# Side-chain replacements in a minibinder against a FabZ family dehydratase

The target is a 3-hydroxyacyl-ACP dehydratase FabZ family protein from *Crossiella equi*.

Target sequence: MRGRVRLVSATEKDGGGGTAVATMRVAEDEPVFAGHYPNFPIFPGVCLIDAADQSARAVSAERNQVLRAVEKARFLGAVLPGDDLEITLDWTRQDNTWRYSAAVRSPRGEAAKIQLRYTEEPGQ

Starting binder sequence: DLKDIDLSKFKIVIKSTSGNLIGLIDDDGNELLVLMVKESDGSYTYNAGLLAKDSTEAEFGDMTDELSEEDQEKIKEYFNQ

Co-folded model of the target and the binder:
């Protein structure tokens, strides 16, 4: 996947949680479209999960976090070549565990809801 | 079902540069996401999710004890490419 997210804004909340907005352009020449699908290109759900992981890492660049699980992923609409995606993050912290909820929107509306769990590694 | 996955049918479409995440797709449009974590003791843990074609929700679970040694070696090879 060639697409890279760009962090637009971030706001910290009490207790280590926060919210953020990131964007990503789905390039028309993304390699995955050759096989998914030749007559009807659709950006795969695994690529939307990668975009969510990139977004969570963009707001956590100063922490040594390891992705431990994709806890949930729902795919609510197709994402097409040339789409500009808006990714809204909301996260909470409990001890060394960080949970991110990502809402992915395309020009047609909500495309995905993804939940990620990270832990902060010892010796950071 | 995640424990019945045949990795030979899947091709890699994403590999995270900053995480231990790969995404794979088969010819039928089924999508598989694999997260591999190397623990400090040198062991590996695996979390995986399958999004079946036409499904709107992916099933995710810890697959560390469910993956064969052969499948684990194949996953490690994908990350080393």
């Amino acid at each position: 996947m060639r697409g890279r997210v760009r962090l637009v804004s971030a706001t910290e909340k009490d207790g280590g949680g926060g919210t953020a907005v990131a964007t990503m352009r789905v390039a028309e020449d993304e390699p995955v479209f050759a096989g998914h699908y030749p007559n009807f290109p659709i950006f795969p759900g695994v690529c939307l999960i990668d975009a969510a992981d990139q977004s969570a890492r963009a707001v956590s660049a100063e922490r040594n976090q390891v992705l431990r699980a994709v806890e949930k992923a729902r795919f609510l609409g197709a994402v097409l070549p040339g789409d500009d995606l808006e990714i809204t993050l909301d996260w909470t912290r409990q001890d060394n565990t960080w949970r991110y909820s990502a809402a992915v929107r395309s020009p047609r509306g909500e495309a995905a809801k993804i939940q990620l769990r990270y832990t902060e590694e010892p010796g950071q | 079902d995640l424990k019945d996955i045949d990795l030979s049918k899947f091709k890699i479409v994403i590999k995270s540069t900053s995480g231990n995440l790969i995404g794979l797709i088969d010819d039928d449009g089924n999508e598989l996401l694999v997260l591999m974590v190397k623990e400090s003791d040198g062991s590996y843990t695996y979390n995986a999710g399958l999004l079946a074609k036409d499904s709107t929700e992916a099933e995710f679970g810890d697959m560390t004890d469910e993956l064969s040694e052969e499948d684990q070696e194949k996953i490690k090879e994908y990350f080393n490419q």

All structures are computer models, and all effects on binding are predicted from them rather than measured.

## p.Gly23Ala

Under p.Gly23Ala, interaction with the target is predicted to be essentially unaffected. The added methyl group on the binder's second strand turns a glancing contact with target Val46 into steady packing. This small nonpolar addition brings no clear benefit, and the starting design remains the template, the best design so far on which each candidate is built.

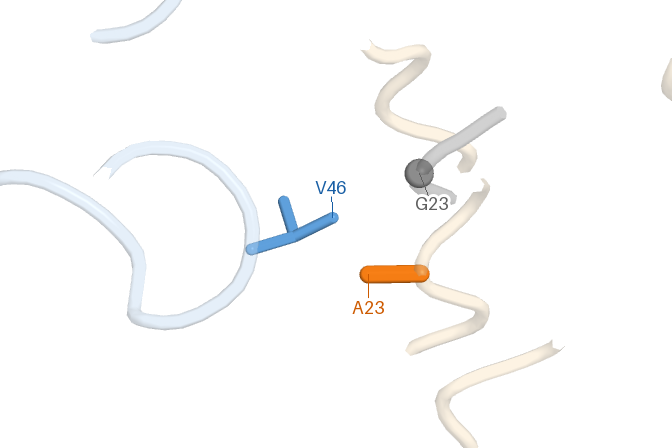
The p.Gly23Ala replacement beside target Val46, with the old side chain in gray, the new one in orange and target residues in blue. These views use one predicted model apiece and draw its polar contacts as dashes; the text follows the consensus of the predictions, so the two can differ.

## p.Asn47Ala

The predicted effect of p.Asn47Ala is to leave binding about as it was. Asn47, on the binder's fourth strand, rests against target Ala69, and alanine loses that contact. Binder Leu21 meanwhile reaches target Leu67, so the loss may be minor or offset. The template stays.

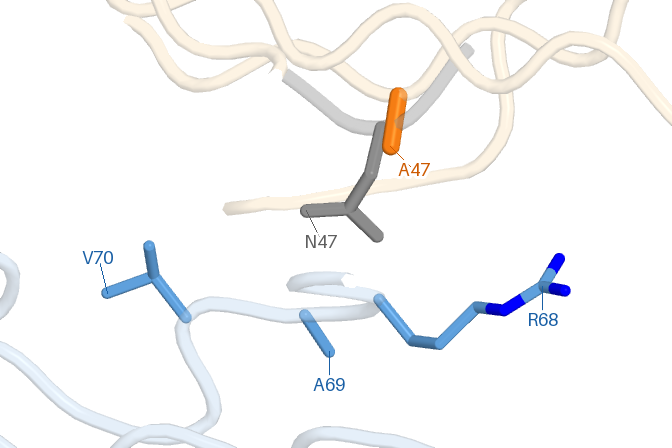
The p.Asn47Ala replacement with target Arg68, Ala69 and Val70.

## p.Thr56Leu

The p.Thr56Leu replacement moves predicted binding in neither direction. Both residues at this binder loop position form a backbone-to-backbone hydrogen bond with target Phe75. Such a bond needs no particular side chain, which probably explains the tolerance. Thr56 is retained.

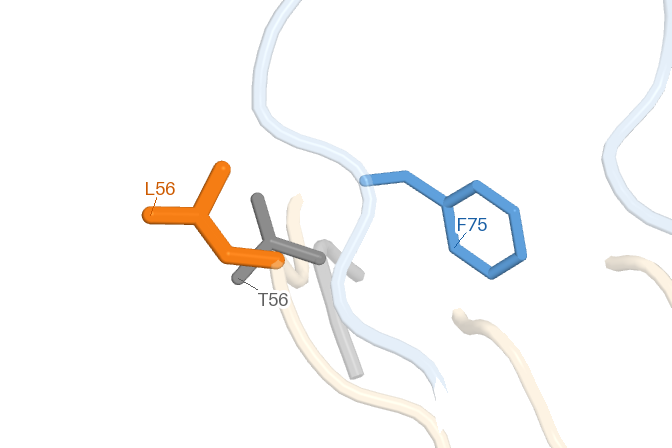
The p.Thr56Leu replacement beside target Phe75.

## p.Val13Ala

With p.Val13Ala, the binder is expected to hold the target about as firmly. Val13, on the first strand, lies against target Val32, whereas the shorter alanine only grazes target Met1, Val32 and Val46. The original packing appears to contribute little, and the template is unchanged.

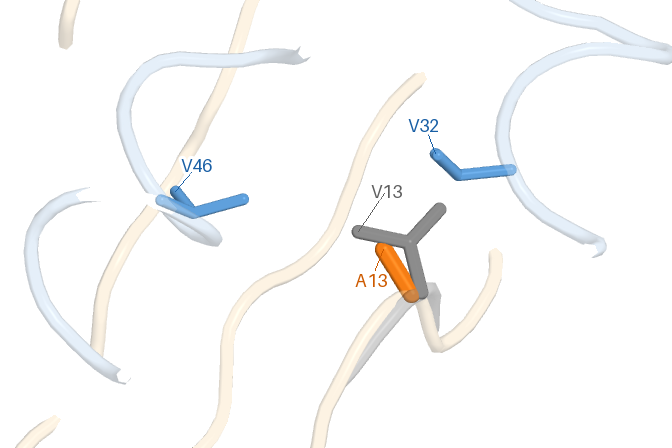
The p.Val13Ala replacement with target Val32 and Val46.

## p.Leu32Glu

Under p.Leu32Glu, the modelled interaction is largely unaffected. Leu32, on the binder's third strand, only brushes target Val46, and glutamate has no stable partner on the target. The new charge is presumably tolerated because it sits outside the interface. It is not carried forward.

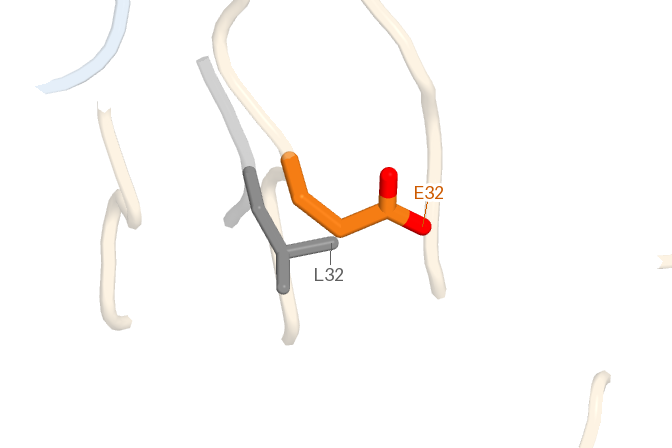
The p.Leu32Glu replacement, with no target residue near enough to be drawn.

## p.Asp1Met, p.Glu31Gln and p.Ala58Val

Together, p.Asp1Met, p.Glu31Gln and p.Ala58Val reduce predicted binding. Binder position 1 stays clear of the target. On the third strand, Gln31 preserves the glutamate's contact with target Pro44 and its hydrogen bonds to the backbone of target Gly45 and Val46. In a loop, binder Val58 keeps the backbone bond to target Ala73 and adds packing there.

These contacts do not explain the decline. A neutral amide may accept backbone hydrogen bonds less strongly than a carboxylate, but that replacement is not isolated. The template stays.

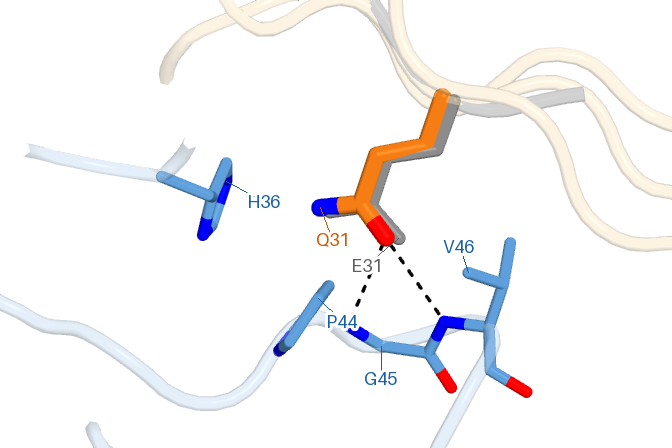
The p.Glu31Gln replacement with target His36, Pro44, Gly45 and Val46.

## p.Ile14Phe, p.Leu35Phe and p.Leu51Glu

Combining p.Ile14Phe, p.Leu35Phe and p.Leu51Glu pushes predicted binding downward. All lie on binder strands. Phe14 still meets target Val46, Cys47 and Asp50 but loses Met1. Phe35 covers target Leu67, Arg68 and Ala69 as leucine does, and Glu51 remains against target Phe75.

The rigid rings may fit less well than aliphatic side chains, and a carboxylate is a poor partner for an aromatic face. The cost cannot be assigned to any one replacement, and none is kept.

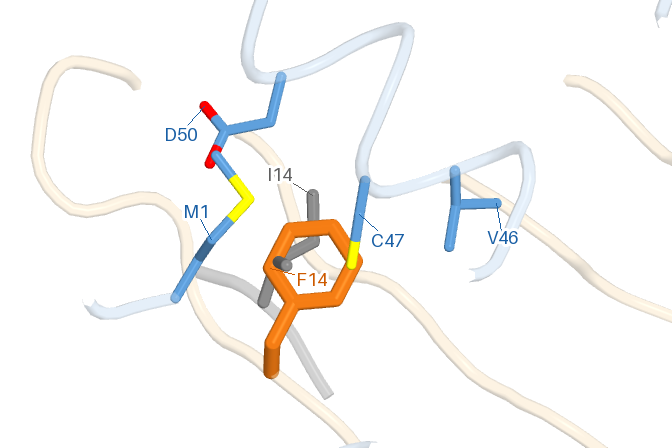
The p.Ile14Phe replacement with target Met1, Val46, Cys47 and Asp50.

## p.Ile12Tyr

With p.Ile12Tyr, the binder is predicted to hold the target more firmly. Ile12, on the first strand, makes no lasting target contact. Tyrosine reaches a target helix, lying against Gly35 and hydrogen bonding to the backbone of nearby Pro31. Glycine leaves the main chain exposed, which can suit a flat ring.

Binder Ile14 also shifts from target Cys47 and Asp50 toward Val32 and Pro44. The same shift accompanies p.Thr56Leu without benefit, so the tyrosine's own contacts are the likelier cause. This candidate becomes the template.

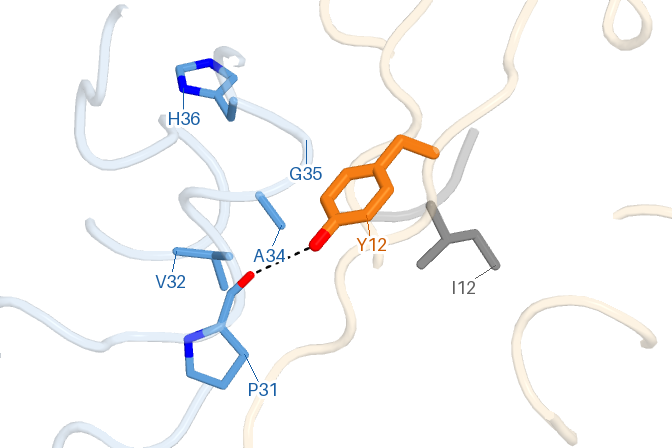
The p.Ile12Tyr replacement, with the old binder laid onto the new pose, beside target Pro31, Val32, Ala34, Gly35 and His36.

## p.Leu35Ile, p.Val37Phe and p.Ala58Met

Under p.Leu35Ile, p.Val37Phe and p.Ala58Met, interaction is predicted to be about the same. On the binder's third strand, Ile35 keeps the leucine's partners, while Phe37 extends from target Arg68 to Val66 and Glu121. Binder Met58 retains the backbone bond to target Ala73 and reaches Ile49 and Phe75.

Binder Tyr12, however, loses its bond to target Pro31, and binder Ile14 loses target Val32 and Pro44. Gains and losses may cancel. The template is unchanged.

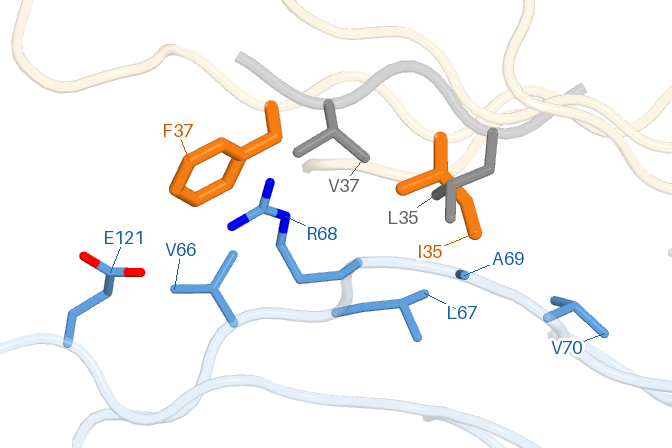
The p.Leu35Ile and p.Val37Phe replacements with target Val66 through Val70 and Glu121.

## p.Lys11Pro, p.Ala58Val and p.Thr64Ser

The joint effect of p.Lys11Pro, p.Ala58Val and p.Thr64Ser is to boost predicted binding. All are in binder loops. Positions 11 and 64 have no steady target contact before or after, and Val58 keeps the alanine's backbone bond to target Ala73.

Elsewhere, binder Ile25 gains contact with target Pro44, and the backbone of binder Lys38 bonds to target Arg68, while the bond from binder Tyr12 to target Pro31 disappears. Proline and valine both restrict backbone motion, so the effect may be indirect, but the contacts do not settle its source. All three enter the template.

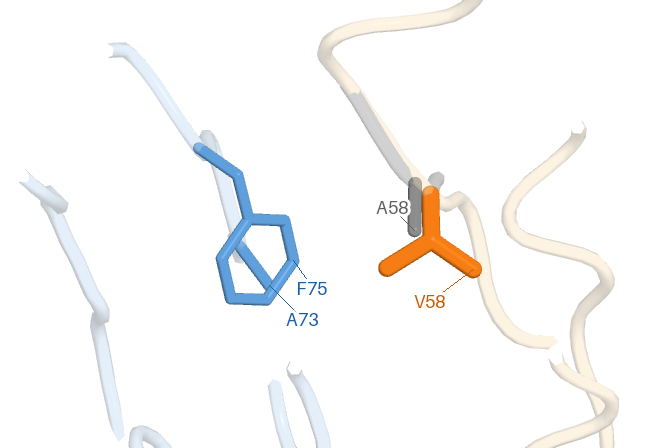
The p.Ala58Val replacement with target Ala73 and Phe75.

## p.Thr17Ser

The p.Thr17Ser replacement leaves predicted binding roughly level. In this binder loop, both residues hydrogen bond to target Asp50 through backbone and side chain. Serine gives up the threonine's packing against target Arg4 and Asp50, suggesting that the methyl group is dispensable. Thr17 stays.

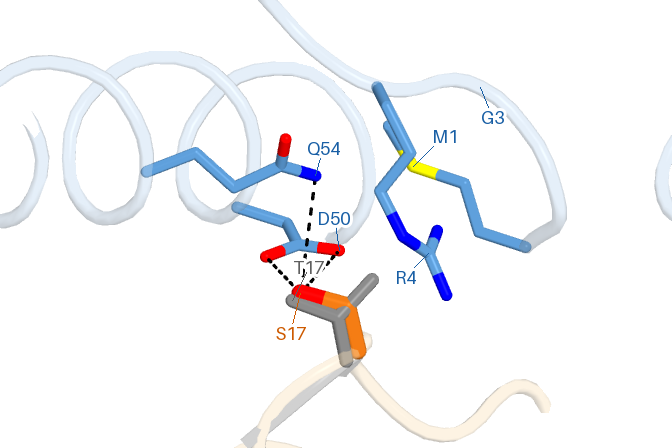
The p.Thr17Ser replacement with target Arg4, Asp50 and Gln54.

## p.Phe60Ala

With p.Phe60Ala, the binder is expected to hold the target far less firmly. Phe60 extends from a binder loop onto target Val70. Alanine still touches that residue and adds a backbone bond to it, and binder Glu57 gains a salt bridge with target Lys72, but binder Lys38 loses its backbone bond to target Arg68.

The new polar contacts evidently do not make up for the ring, which probably buries nonpolar surface and may also support the loop. Phe60 is retained.

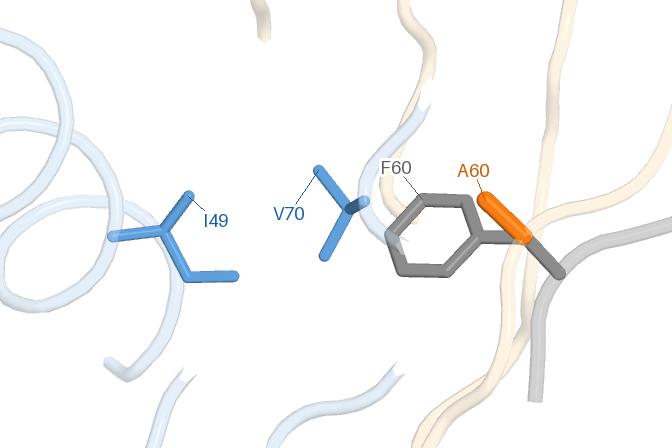
The p.Phe60Ala replacement with target Ile49 and Val70.

## p.Val37Thr

Under p.Val37Thr, the predicted interaction is strongly disfavoured. Threonine keeps the valine's contact with target Arg68 and adds a hydrogen bond to the backbone of target Leu67, while neighbouring binder Lys38 loses its backbone bond to Arg68.

The two side chains have nearly the same shape, so polarity is the probable cause: a partly buried hydroxyl must shed water, and its new bond may not repay that cost. The earlier tolerance of phenylalanine here, in a combination, fits a nonpolar preference. Val37 stays.

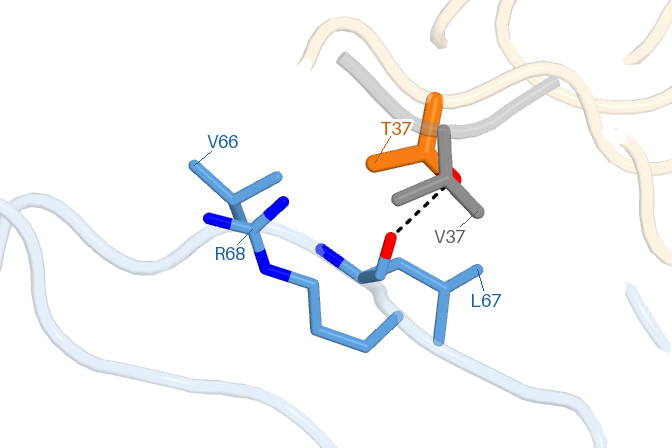
The p.Val37Thr replacement with target Val66, Leu67 and Arg68.

## p.Lys38Asp

The computed effect of p.Lys38Asp is to leave binding much as it was. This third-strand position bonds to target Arg68 through its backbone, and the bond survives the charge reversal. Binder Tyr12 also gains bonds to the backbone of target Pro31 and Val32, without net benefit. The template stays.

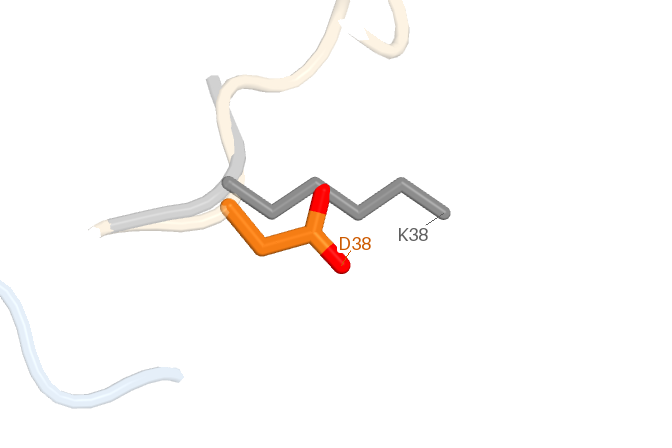
The p.Lys38Asp replacement, with no target residue close enough to be shown.

## p.Tyr12Thr, p.Gly29Arg and p.Lys38Gln

Together, p.Tyr12Thr, p.Gly29Arg and p.Lys38Gln produce no clear shift in predicted binding. Binder Thr12 only skims target Gly35, where tyrosine sits closely. On the third strand, binder Arg29 keeps the glycine's backbone bond to target Tyr37 and adds packing against Tyr37 and Phe40. Binder Gln38 preserves the backbone bond to target Arg68.

Arginine pairs well with aromatic rings and may offset the lost tyrosine contact, although neither effect is isolated here. None of the replacements is kept.

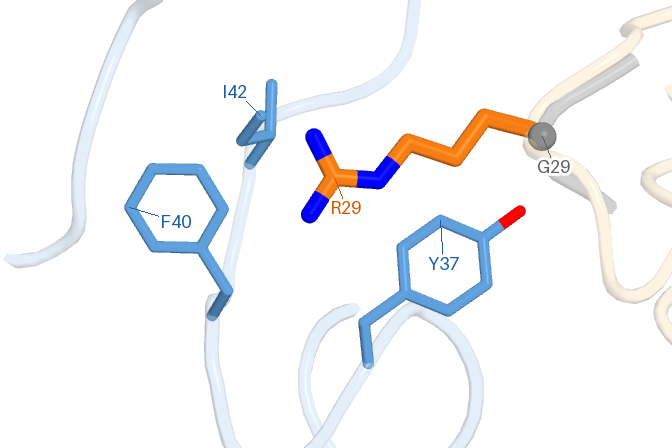
The p.Gly29Arg replacement with target Tyr37, Phe40 and Ile42.

## p.Leu35Phe

With p.Leu35Phe alone, the binder is predicted to hold the target less firmly. Leucine lies against target Leu67 and Ala69. The ring leaves Leu67 to contact Arg68, Ala69 and Val70, and the backbone bond from binder Lys38 to Arg68 is lost.

The ring may be too bulky for close packing along this target strand. That agrees with the earlier decline in a combination containing Phe35 and with the tolerance of one containing Ile35. Leu35 is retained.

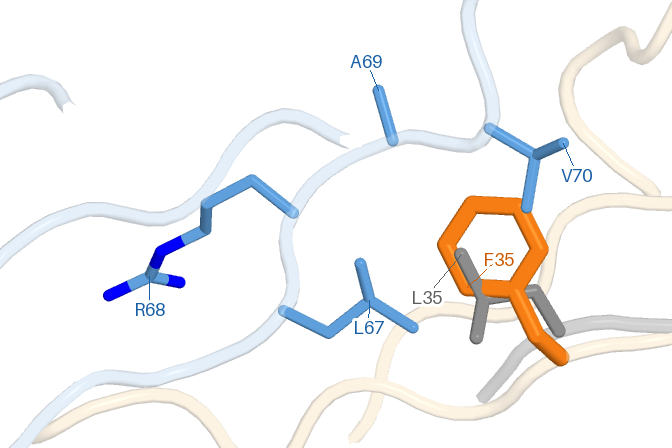
The p.Leu35Phe replacement with target Leu67, Arg68, Ala69 and Val70.

## p.Ile14Leu, p.Ser18Asp and p.Glu31Leu

Under p.Ile14Leu, p.Ser18Asp and p.Glu31Leu, interaction is predicted to be strongly disfavoured. Binder Leu14 keeps the isoleucine's partners. In a binder loop, Asp18 replaces a marginal serine contact with a salt bridge to target Arg57, but also approaches the like charge of target Asp53. Binder Leu31 cannot hydrogen bond to the backbone of target Gly45 and Val46, and loses close packing there and at Pro44.

Leaving these backbone groups at the start of a helix without a partner is a plausible cost, and repulsion may add to it. The contributions cannot be separated. The template stays.

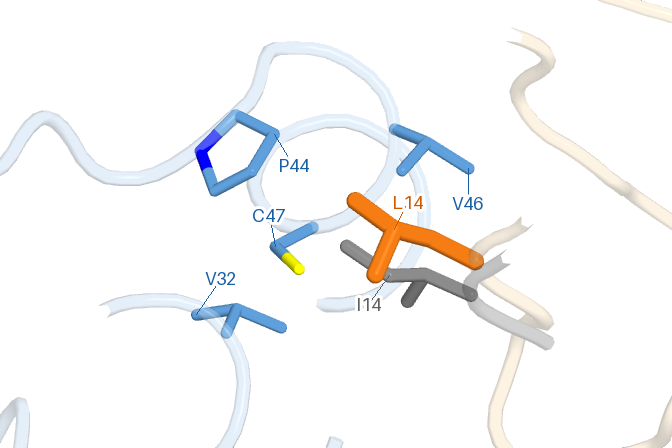
The p.Ile14Leu replacement with target Val32, Pro44, Val46 and Cys47.

## p.Tyr12Leu, p.Lys38Glu and p.Val58Phe

Combining p.Tyr12Leu, p.Lys38Glu and p.Val58Phe pushes predicted binding sharply downward. Binder Leu12 still meets target Gly35, while binder Glu38 loses the backbone bond to target Arg68. Binder Phe58 keeps its backbone bond to target Ala73 and adds packing against Ala73 and Phe75.

Charge at position 38 is an unlikely sole explanation, since aspartate is tolerated there. Losing the tyrosine or accommodating the new ring may disturb the fit, but the contacts identify no single cause. The template is unchanged.

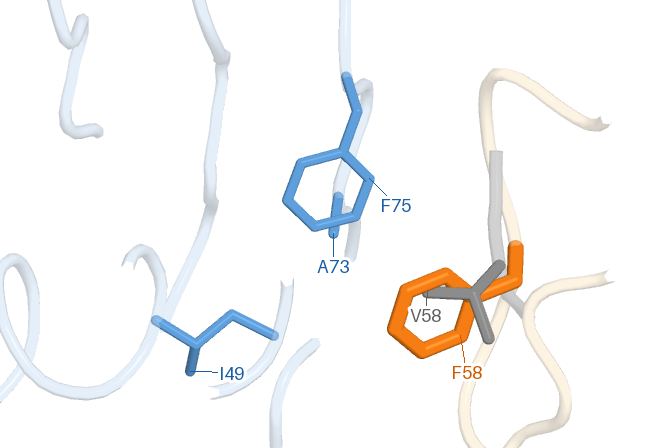
The p.Val58Phe replacement with target Ile49, Ala73 and Phe75.

## p.Glu39Phe

The effect of p.Glu39Phe is to reduce predicted binding. Glu39, on the binder's third strand, forms a salt bridge with target Arg68. Phenylalanine still lies against the arginine but offers no opposite charge, which is probably what this site prefers. Glu39 is retained.

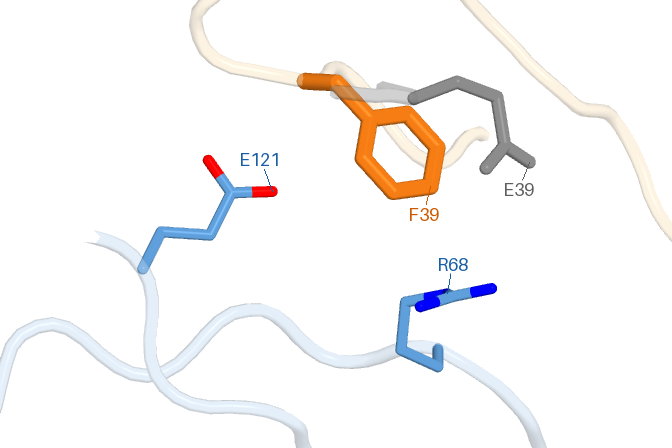
The p.Glu39Phe replacement with target Arg68 and Glu121.

## Final design

The best design carries p.Lys11Pro, p.Ile12Tyr, p.Ala58Val and p.Thr64Ser. It is predicted to bind far better than the starting design, and its interface is modelled with confidence.

Final binder sequence: DLKDIDLSKFPYVIKSTSGNLIGLIDDDGNELLVLMVKESDGSYTYNAGLLAKDSTEVEFGDMSDELSEEDQEKIKEYFNQ

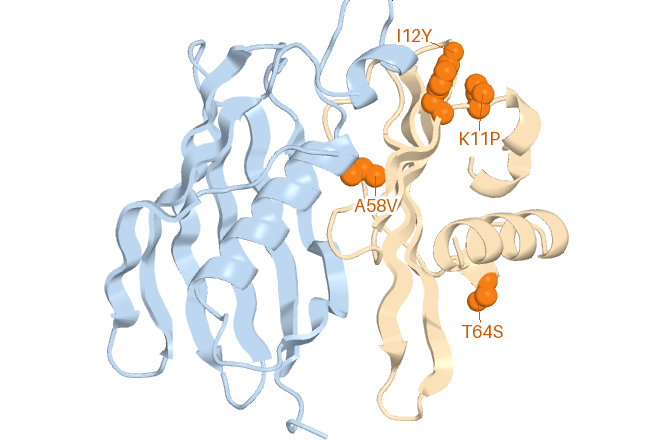
The final complex, with the target in pale blue, the binder in pale orange and side chains that differ from the start as orange spheres.

## What the target wants from a binder

The predictions favour nonpolar contact along target Leu67 to Val70: a leucine-sized aliphatic residue at binder position 35, a hydrophobic residue at 37 and a large one such as phenylalanine at 60. Target Arg68 is best matched by a glutamate at binder position 39.

Around target Gly35, the models favour tyrosine over isoleucine at binder position 12, though threonine is tolerated in a combination that includes Arg29. Binder Ile14, Leu21, Ile25 and Leu33 cover the largely nonpolar surface around target Pro44, Val46 and Ile49. Binder Glu31 bonds to the backbone of target Gly45 and Val46 and appears worth keeping, although it is replaced only in combinations. Threonine or serine at binder position 17 suits target Asp50. Binder positions 38, 56 and 58 bond through their backbones and accept some side-chain variation. Pro11, Val58 and Ser64 are favoured as a set.

The predictions argue against phenylalanine at binder position 35 or 39, threonine at 37 and truncation at 60. Each of these loses the backbone bond or the salt bridge to target Arg68, and new contacts do not compensate in the models.